The target is a bacterial Knr4/Smi1-like domain-containing protein.

Target sequence: MKPRGMDYIEKASRKYGGALSLHPPYEGPEDGRVPEELYSVLRVSDGVSETMNAPGGGETEIAWIIYTHEMILRWSSFYNENYGVCGAVFSDDGADCVYILKYDGTVACFDCAYNEEFKTAESLSDFFL

Starting antibody Fv, numbered sequentially along each chain: VH: QVQLLESGAVLARPGTSVKISCKASGFNIKNYVIHWVKQRPGQGLEWIGGNFLYFDLTMYDPKFQGRVTITADTSTSTVFMELSSLRSEDTAVYYCARGARIIPQYWGQGTLVTVSS VL: DIQMTQSPSSLSASVGDRVTITCKASQDIRDKLSWYQQKPEKAPKSLIYYADRLADGVPSRFSGSGSGTDYTLTISSLQPEDFATYYCLQYRFKPSTFGGGTKVEIK

Modelled complex:
């Protein structure tokens, strides 16, 4: 049986087209602010980042496709405290939008440039298609 | 109303340092990326670096790493950029800018730094 | 660093003309491109972000298009106040990099 989190990582790899870097699994306690769907990823990889080869060798992270557990908590608190956003902030577009997994399972985008929240996917699975 | 007010023009000698201030009003400087951008006379724009205090993040263009230091004083709502070991090619206008989140959107008036031999 | 090649470096046009400015990125930047207008001795002003979304308060004669590595700013009917230098900025890769600028002069 393939873990559901691995399925999300595979979908992200197809969607973003960049080299994805995995990280050691999150092995800590669960926080009620973070939906179980995200833990299915975090228990496989504590965050998933996009990397590219740096000038002069090595790899450089250029984006977070799924935040680490700590980042989800910190960004969710930040957007709740400063913008009243509800849900788990699990990613961003590298610019002015952050992506939120709502408690009803839908995915929203909060666009900081317009101070607007709108639904962008019906589920985390759909978000990565 | 978002405003960024930079410190006044500076005339500096080669080999010295300059520290430019960017005083913010209308927002909490902890909650936004503050960028620094260089523009030499008659030339284009060049990103230097930026910080996001809430997350304790500071980034620099590698071309400036080691000569530029970005700091902040939240009690005065001010971000600073210090450029060391000045040379003639550092003569430029230096802008601070705030993003909506990341992308620069609101700009200070610019600080002219003149490095004369 | 991602190189942004902006064309033309300058142009002259009459009021009412359609003006087109291009930026070409050395790698795919996934629409993470903004456009800025800068008038002499003034700070830059945001025009467009995400390649095609107008910033707040920007007149509808400005539009952006493109994808991948090729991006375009269009001014559909040039006005006297549009005399300025225009810059693109990519923000997919760090460090963020500006194009070299396009100076628009009114005949």
């Amino acid at each position: 049986m393939k873990p559901r989190g691995m399925d999300y990582i595979e979908k992200a790899s197809r969607k973003y087209g960049g080299a994805l870097s995995l990280h050691p699994p999150y092995e800590g306690p669960e926080d009620g602010r973070v939906p179980e769907e995200l833990y299915s990823v975090l228990r496989v990889s504590d965050g998933v980042s996009e990397t590219m080869n740096a000038p002069g060798g090595g790899e450089t992270e250029i984006a977070w496709i799924i935040y680490t557990h700590e980042m989800i908590l910190r960004w969710s608190s930040f957007y709740n405290e400063n913008y009243g956003v509800c849900g788990a902030v699990f990613s961003d577009d590298g610019a002015d939008c952050v992506y939120i997994l709502k408690y009803d399972g839908t995915v929203a985008c909060f666009d900081c440039a317009y101070n607007e929240e709108f639904k962008t996917a019906e589920s985390l699975s759909d978000f990565f298609l | 109303q978002v405003q960024l007010l930079e410190s006044g023009a500076v005339l500096a000698r080669p080999g010295t340092s300059v520290k430019i201030s960017c005083k913010a009003s209308g927002f909490n400087i902890k909650n936004y990326v503050i960028h620094w951008v260089k523009q030499r006379p008659g030339q284009g724009l060049e990103w230097i670096g930026g910080n996001f205090l809430y997350f304790d993040l500071t980034m620099y263009d590698p071309k400036f790493q080691g000569r530029v230091t970005i700091t902040a004083d939240t009690s005065t709502s001010t971000v600073f950029m210090e450029l060391s070991s000045l040379r003639s090619e550092d003569t430029a206008v230096y802008y601070c800018a705030r993003g909506a989140r990341i992308i620069p959107q609101y700009w200070g008036q610019g600080t002219l730094v003149t490095v004369s031999s | 660093d991602i190189q942004m090649t902006q064309s033309p470096s300058s142009l002259s046009a009459s009021v009412g003309d359609r003006v087109t400015i291009t930026c070409k990125a050395s790698q795919d930047i996934r629409d993470k491109l903004s456009w800025y207008q800068q008038k002499p001795e003034k700070a830059p002003k945001s025009l467009i972000y995400y390649a095609d979304r107008l910033a707040d308060g920007v007149p509808s004669r400005f539009s952006g298009s493109g994808s991948g590595t090729d991006y375009t700013l269009t001014i559909s009917s040039l006005q006297p106040e549009d005399f300025a230098t225009y810059y693109c900025l990519q923000y997919r890769f760090k460090p963020s990099t500006f194009g070299g600028g396009t100076k628009v002069e009114i005949k």

All structures and binding effects described here were computed, not measured.

## Variant 1: heavy 102 and light 91

Heavy Ile102→Met/light Tyr91→Leu, in CDR-H3 and CDR-L3, was predicted to strengthen binding. Like isoleucine, Met102 lay against target Ala95 and made a backbone hydrogen bond to Asp96. Tyr91 had also rested on Ala95, whereas the smaller leucine only grazed it and Gly94. The new pair may have fitted this target loop more comfortably, though neither replacement could be credited alone. Both entered the baseline, the best design so far.

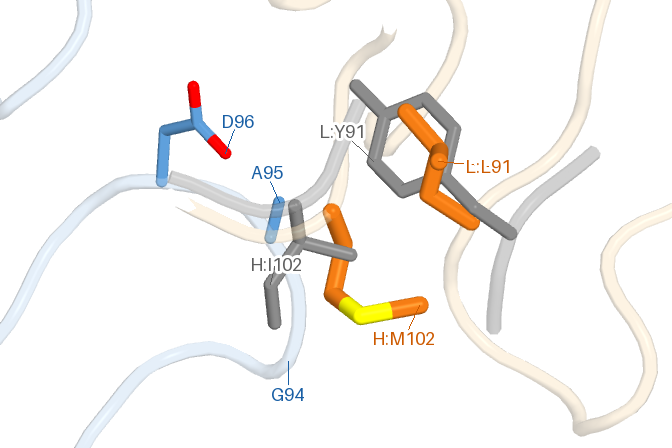
Heavy Ile102→Met/light Tyr91→Leu beside target Gly94, Ala95 and Asp96, with old side chains gray, new ones orange and target residues blue. Throughout, dashed lines are the polar contacts of just the one model drawn; the discussion ignores those that don't recur across predictions.

## Variant 2: heavy 55

With heavy Phe55→Met in CDR-H2, predicted binding was much weaker. Phenylalanine had nestled against Arg74, Trp75 and Phe78 on a target helix. Methionine met target Trp64 instead, and heavy Phe52 and Tyr54 lost contact with Phe78. A flexible chain was apparently no substitute for the flat ring in this aromatic cluster.

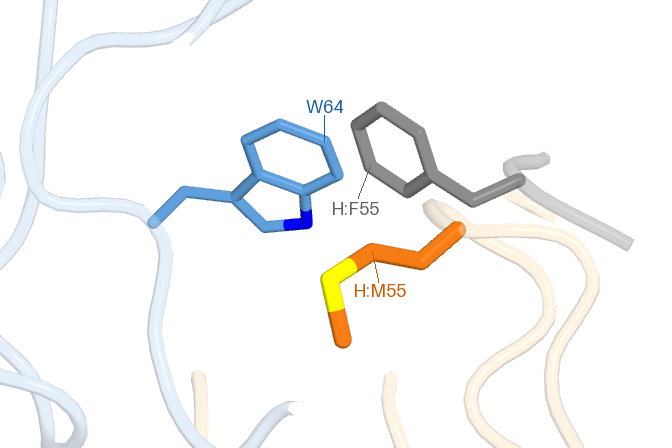
Heavy Phe55→Met near target Trp64, with the old binder laid onto the new pose.

## Variant 3: heavy 55

Heavy Phe55→Trp made a far poorer predicted binder, and the complex could not be modelled reliably. Tryptophan is aromatic too, but may have been too bulky for the space beside target Arg74, Trp75 and Phe78. Phe55 stayed.

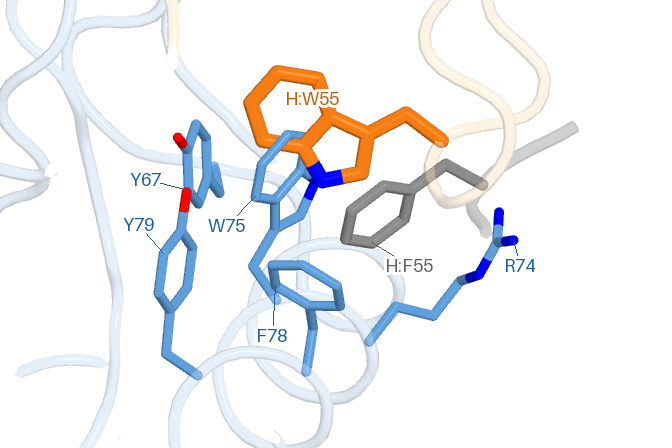
Heavy Phe55→Trp laid onto the earlier pose, near target Arg74, Trp75 and Phe78.

## Variant 4: heavy 54

Heavy Tyr54→Ser, also in CDR-H2, was disfavored by the calculation. Tyrosine had set its ring against target Phe78 and hydrogen-bonded to Glu81, while serine offered only a backbone hydrogen bond to Arg74. It kept a hydroxyl, but probably lacked the reach and surface to cover the helix.

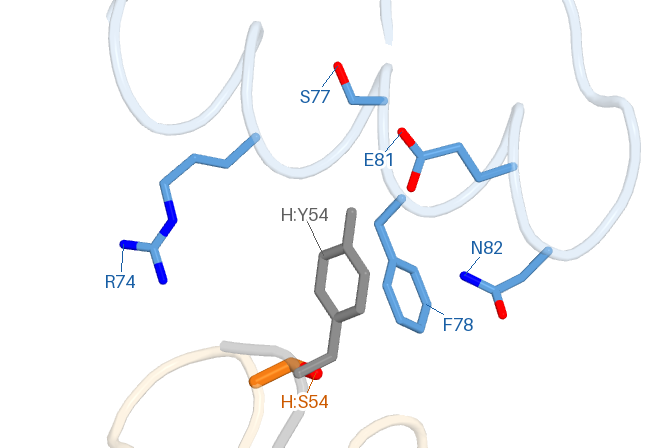
Heavy Tyr54→Ser near target Arg74, Phe78 and Glu81.

## Variant 5: light 94

Light Lys94→Met in CDR-L3 was predicted to weaken binding greatly, and left no trustworthy binding pose. Lysine had only brushed target Ile62 and Gly94, so its contacts did not explain so large an effect. Methionine is similar in length but uncharged, suggesting a role for the charged tip.

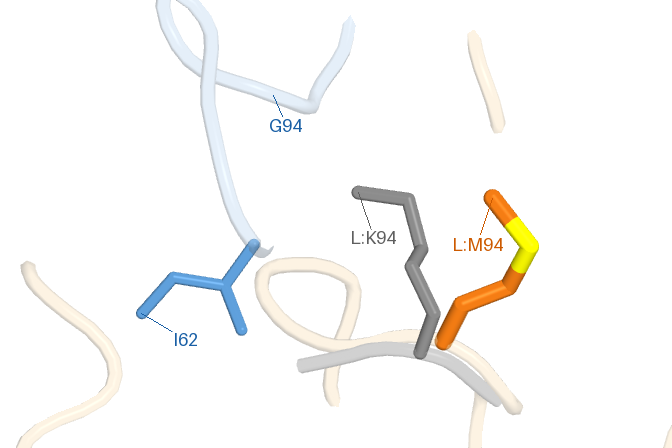
Light Lys94→Met laid onto the earlier pose, near target Ile62 and Gly94.

## Variant 6: light 55

After light Ala55→Ile in CDR-L2, the modelled interaction got much weaker. Alanine had just reached target Tyr114, and isoleucine made no consistent contact. Meanwhile light Tyr50 lost its hydrogen bonds to target Asp93 and Asp96 and its contact with Ala95. The larger, branched side chain may have disturbed how CDR-L2 presented that tyrosine.

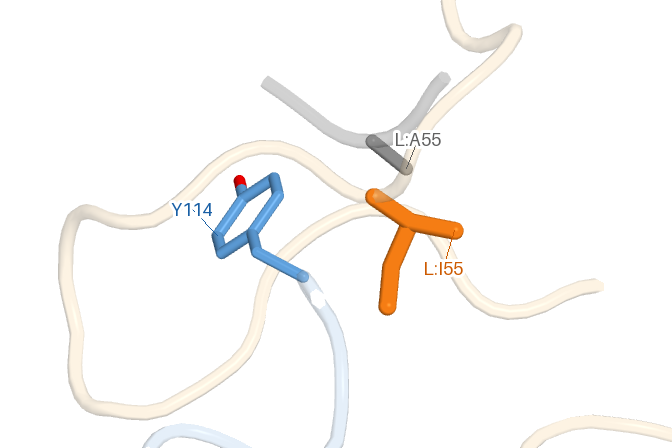
Light Ala55→Ile near target Tyr114.

## Variant 7: heavy 31

Heavy Asn31→Phe in CDR-H1 left predicted binding about the same. Asparagine had touched target Phe78 and hydrogen-bonded to Asn82; phenylalanine spread across Arg74, Trp75 and Phe78. The pose shifted, bringing heavy Tyr32 against Phe78 but taking heavy Phe52 and Tyr54 off it. Gains and losses seemed to cancel, and Asn31 was kept.

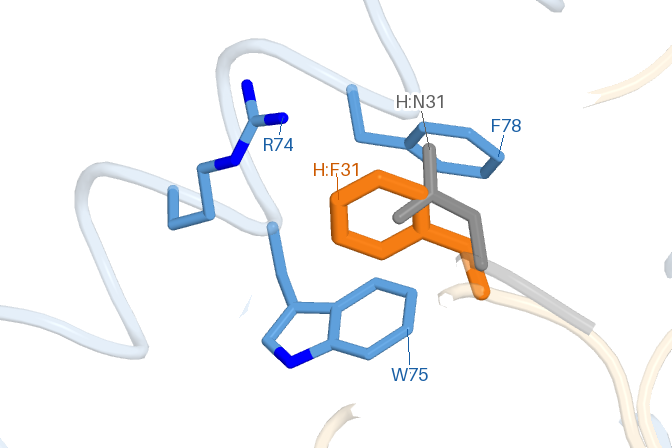
Heavy Asn31→Phe by target Arg74, Trp75 and Phe78, with the old binder laid onto the new pose.

## Variant 8: heavy 101

Heavy Arg101→Lys in CDR-H3 gave a better predicted binder. Lysine preserved the salt bridge with target Asp92, the hydrogen bond to the Ala95 backbone and the contacts with Trp75 and Asp96. It gave up Val98 and Cys112 but added a backbone hydrogen bond to Asp96, and heavy Gln105 now engaged target Ala113. The slimmer cation may have let the loop settle differently. Lys101 was carried forward.

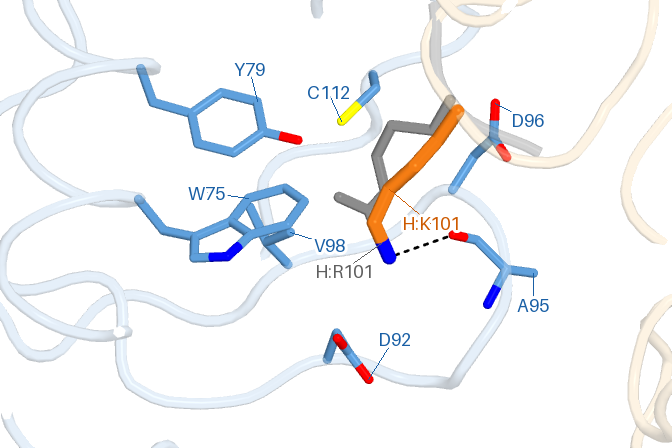
Heavy Arg101→Lys among target Trp75, Asp92, Ala95 and Asp96.

## Variant 9: light 94

Light Lys94→Arg was favored by the calculation. In the current baseline, lysine hydrogen-bonded to the backbone of target Gly94. Arginine kept that bond, added one to the Ile62 backbone and leaned against Ile62. Its broad guanidinium group can donate hydrogen bonds in several directions, which probably let it bridge the two residues. Arg94 joined the baseline.

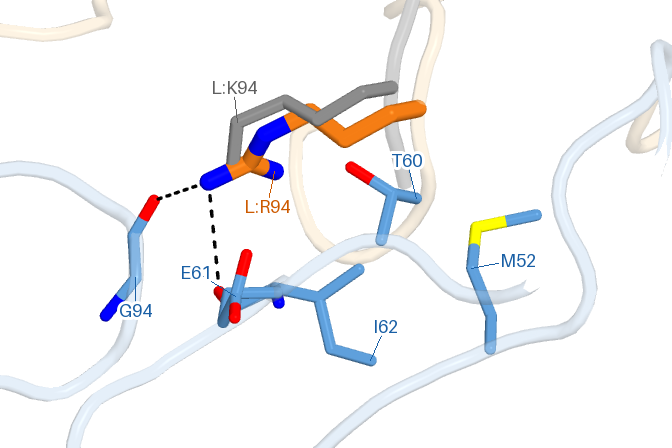
Light Lys94→Arg near target Ile62 and Gly94.

## Variant 10: heavy 101

Heavy Lys101→Arg, a reversion, made no clear difference to predicted binding. Arginine retained the salt bridge with target Asp92 and the bonds to Ala95 and Asp96, trading contact with Trp75 for Val98, Cys112 and a hydrogen bond to Tyr79. Lysine's earlier edge did not show with light Arg94 present, so the shared positive charge probably mattered more than the choice of residue. Lys101 remained.

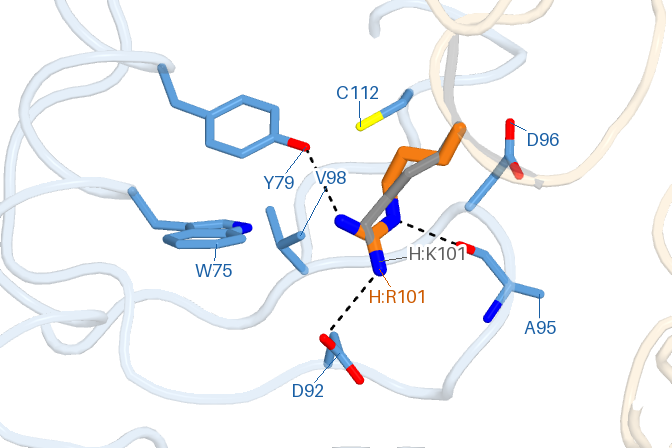
Heavy Lys101→Arg among target Trp75, Tyr79, Asp92, Val98 and Cys112.

## Variant 11: light 94

For light Arg94→Gln, predicted binding was far weaker, with no dependable model of the complex. Glutamine can donate hydrogen bonds, but it is shorter and neutral. Together with the methionine result, this suggested that engaging the backbone at target Ile62 and Gly94 took both length and positive charge.

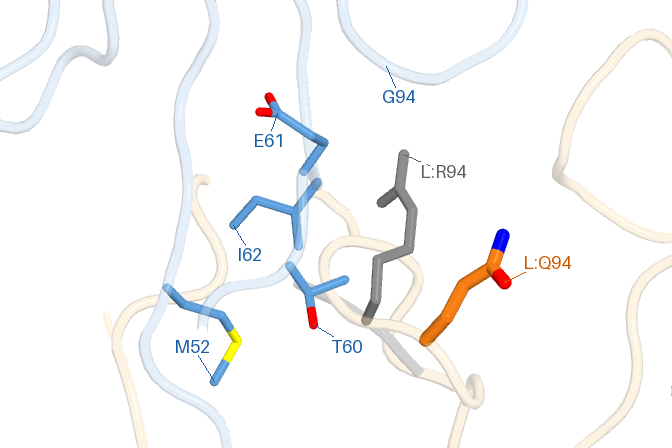
Light Arg94→Gln near target Ile62 and Gly94.

## Variant 12: light 50

Light Tyr50→Ser in CDR-L2 was predicted to weaken binding. Tyrosine had lain across target Asp93, Ala95 and Cys97, hydrogen-bonding to Asp93 and the backbone of Asp96 and Cys97. Serine, presumably too short, held none of these. Light Lys32 gained a salt bridge with Asp93, but that evidently did not compensate.

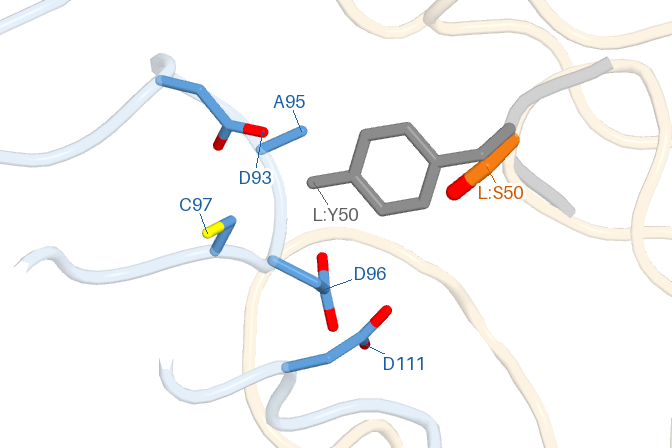
Light Tyr50→Ser beside target Asp93, Ala95, Asp96 and Cys97.

## Variant 13: heavy 102

Heavy Met102→Asp was strongly disfavored by the calculation. The backbone hydrogen bond to target Asp96 survived, but this position lost contact with Ala95, and heavy Gln105 let go of Ala113. Where isoleucine and methionine had offered nonpolar surface, aspartate brought a negative charge that was likely unwelcome near target Asp92, Asp93 and Asp96.

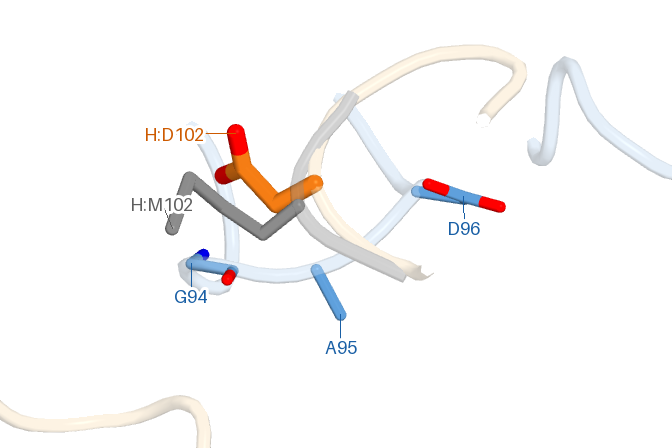
Heavy Met102→Asp beside target Gly94, Ala95 and Asp96.

## Variant 14: heavy 105 and light 94

Heavy Gln105→Glu/light Arg94→Tyr produced a much poorer predicted binder whose position on the target was uncertain. Gln105, in CDR-H3, had touched target Ala113 and hydrogen-bonded to its backbone, while Arg94 had bridged Ile62 and Gly94. Both replacements made the binder more negative against an acidic surface. The loss matched the other uncharged residues at light 94, but could not be assigned to either replacement alone.

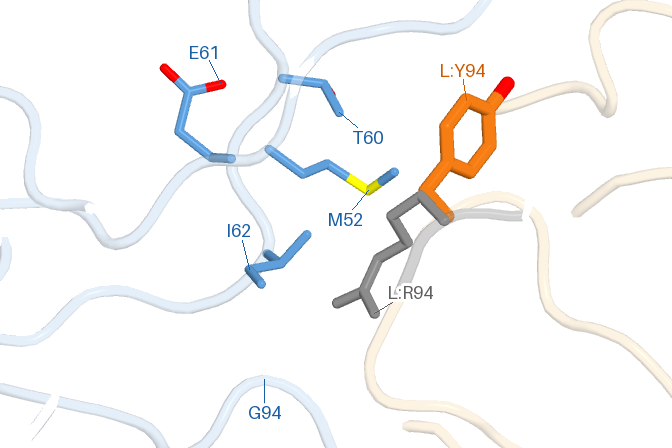
Light Arg94→Tyr laid onto the earlier pose, near target Ile62 and Gly94.

## Variant 15: heavy 31 and light 53

With heavy Asn31→Ser/light Arg53→Lys, the modelled interaction was essentially unchanged. Serine still touched target Phe78 and hydrogen-bonded to Asn82. Lysine, in CDR-L2, kept the salt bridge with target Asp111 and the contacts with Tyr114, losing the salt bridge with Glu116. These conservative replacements seemed tolerable together, but neither was adopted.

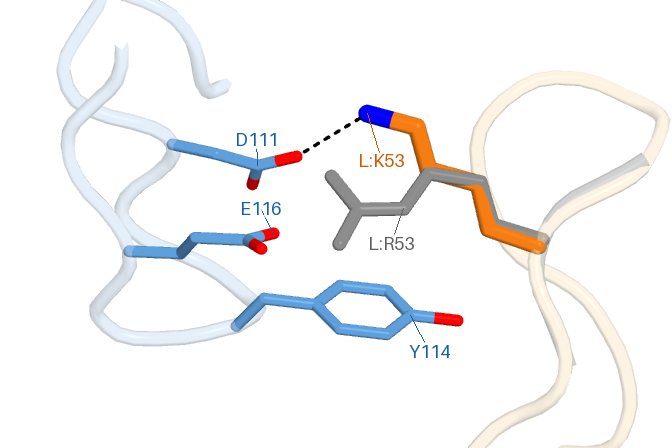
Light Arg53→Lys near target Asp111, Tyr114 and Glu116.

## Variant 16: light 54

Light Leu54→Phe in CDR-L2 neither strengthened nor weakened predicted binding appreciably. Leucine had engaged target Tyr114 only through a backbone hydrogen bond, and phenylalanine made no lasting contact. That bond apparently contributed little, and the baseline kept Leu54.

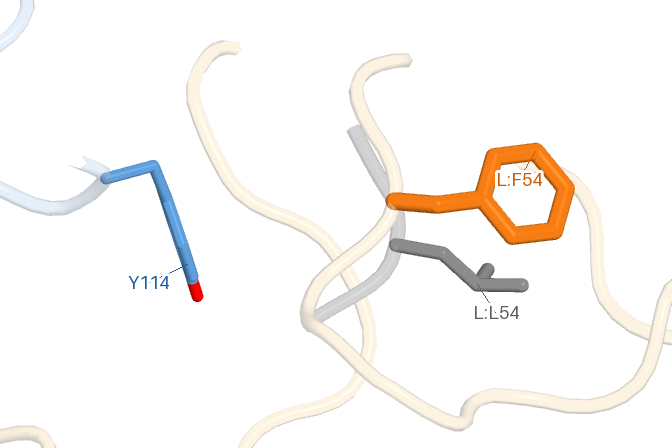
Light Leu54→Phe near target Tyr114.

## The final design and the target's preferences

The best design overall was variant 9, a far better predicted binder than the starting antibody, with a confidently modelled interface. It carried heavy Arg101→Lys/Ile102→Met and light Tyr91→Leu/Lys94→Arg.

Final sequences: VH: QVQLLESGAVLARPGTSVKISCKASGFNIKNYVIHWVKQRPGQGLEWIGGNFLYFDLTMYDPKFQGRVTITADTSTSTVFMELSSLRSEDTAVYYCARGAKMIPQYWGQGTLVTVSS VL: DIQMTQSPSSLSASVGDRVTITCKASQDIRDKLSWYQQKPEKAPKSLIYYADRLADGVPSRFSGSGSGTDYTLTISSLQPEDFATYYCLQLRFRPSTFGGGTKVEIK

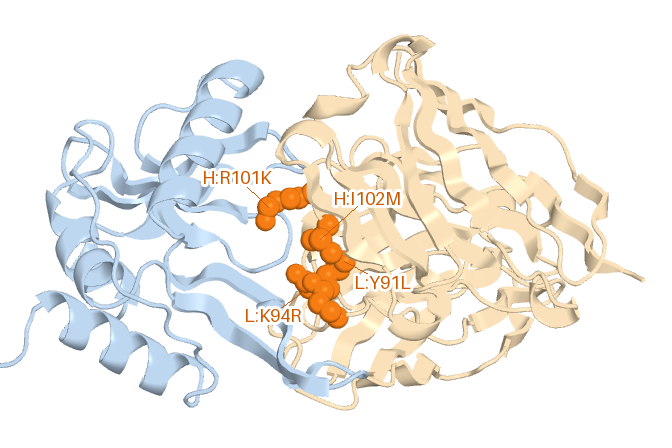
The final complex, with the target pale blue, the binder pale orange and the side chains that differ from the start as orange spheres.

The predictions favored aromatic side chains against the target helix bearing Arg74, Trp75 and Phe78: phenylalanine specifically at heavy 55 and tyrosine at heavy 54, alongside the untested heavy Phe52. Nearby heavy 31 was more permissive.

Around the acidic target stretch from Asp92 to Asp96, they favored lysine or arginine at heavy 101 to pair with Asp92, a nonpolar residue at heavy 102 against Ala95, and tyrosine at light 50 for both packing and hydrogen bonds. Light 94 called for a long cation, preferably arginine, to reach the backbone of target Ile62 and Gly94. Further salt bridges ran from light Arg53 to target Asp111 and Glu116, and from the untested light Arg30 and Arg92 to target Glu50.

The calculations argued against an acidic residue at heavy 102, an uncharged one at light 94, trimming either contact tyrosine to serine, and extra bulk at heavy 55 or light 55. The improvements they favored largely preserved each position's chemistry while adjusting its shape and reach.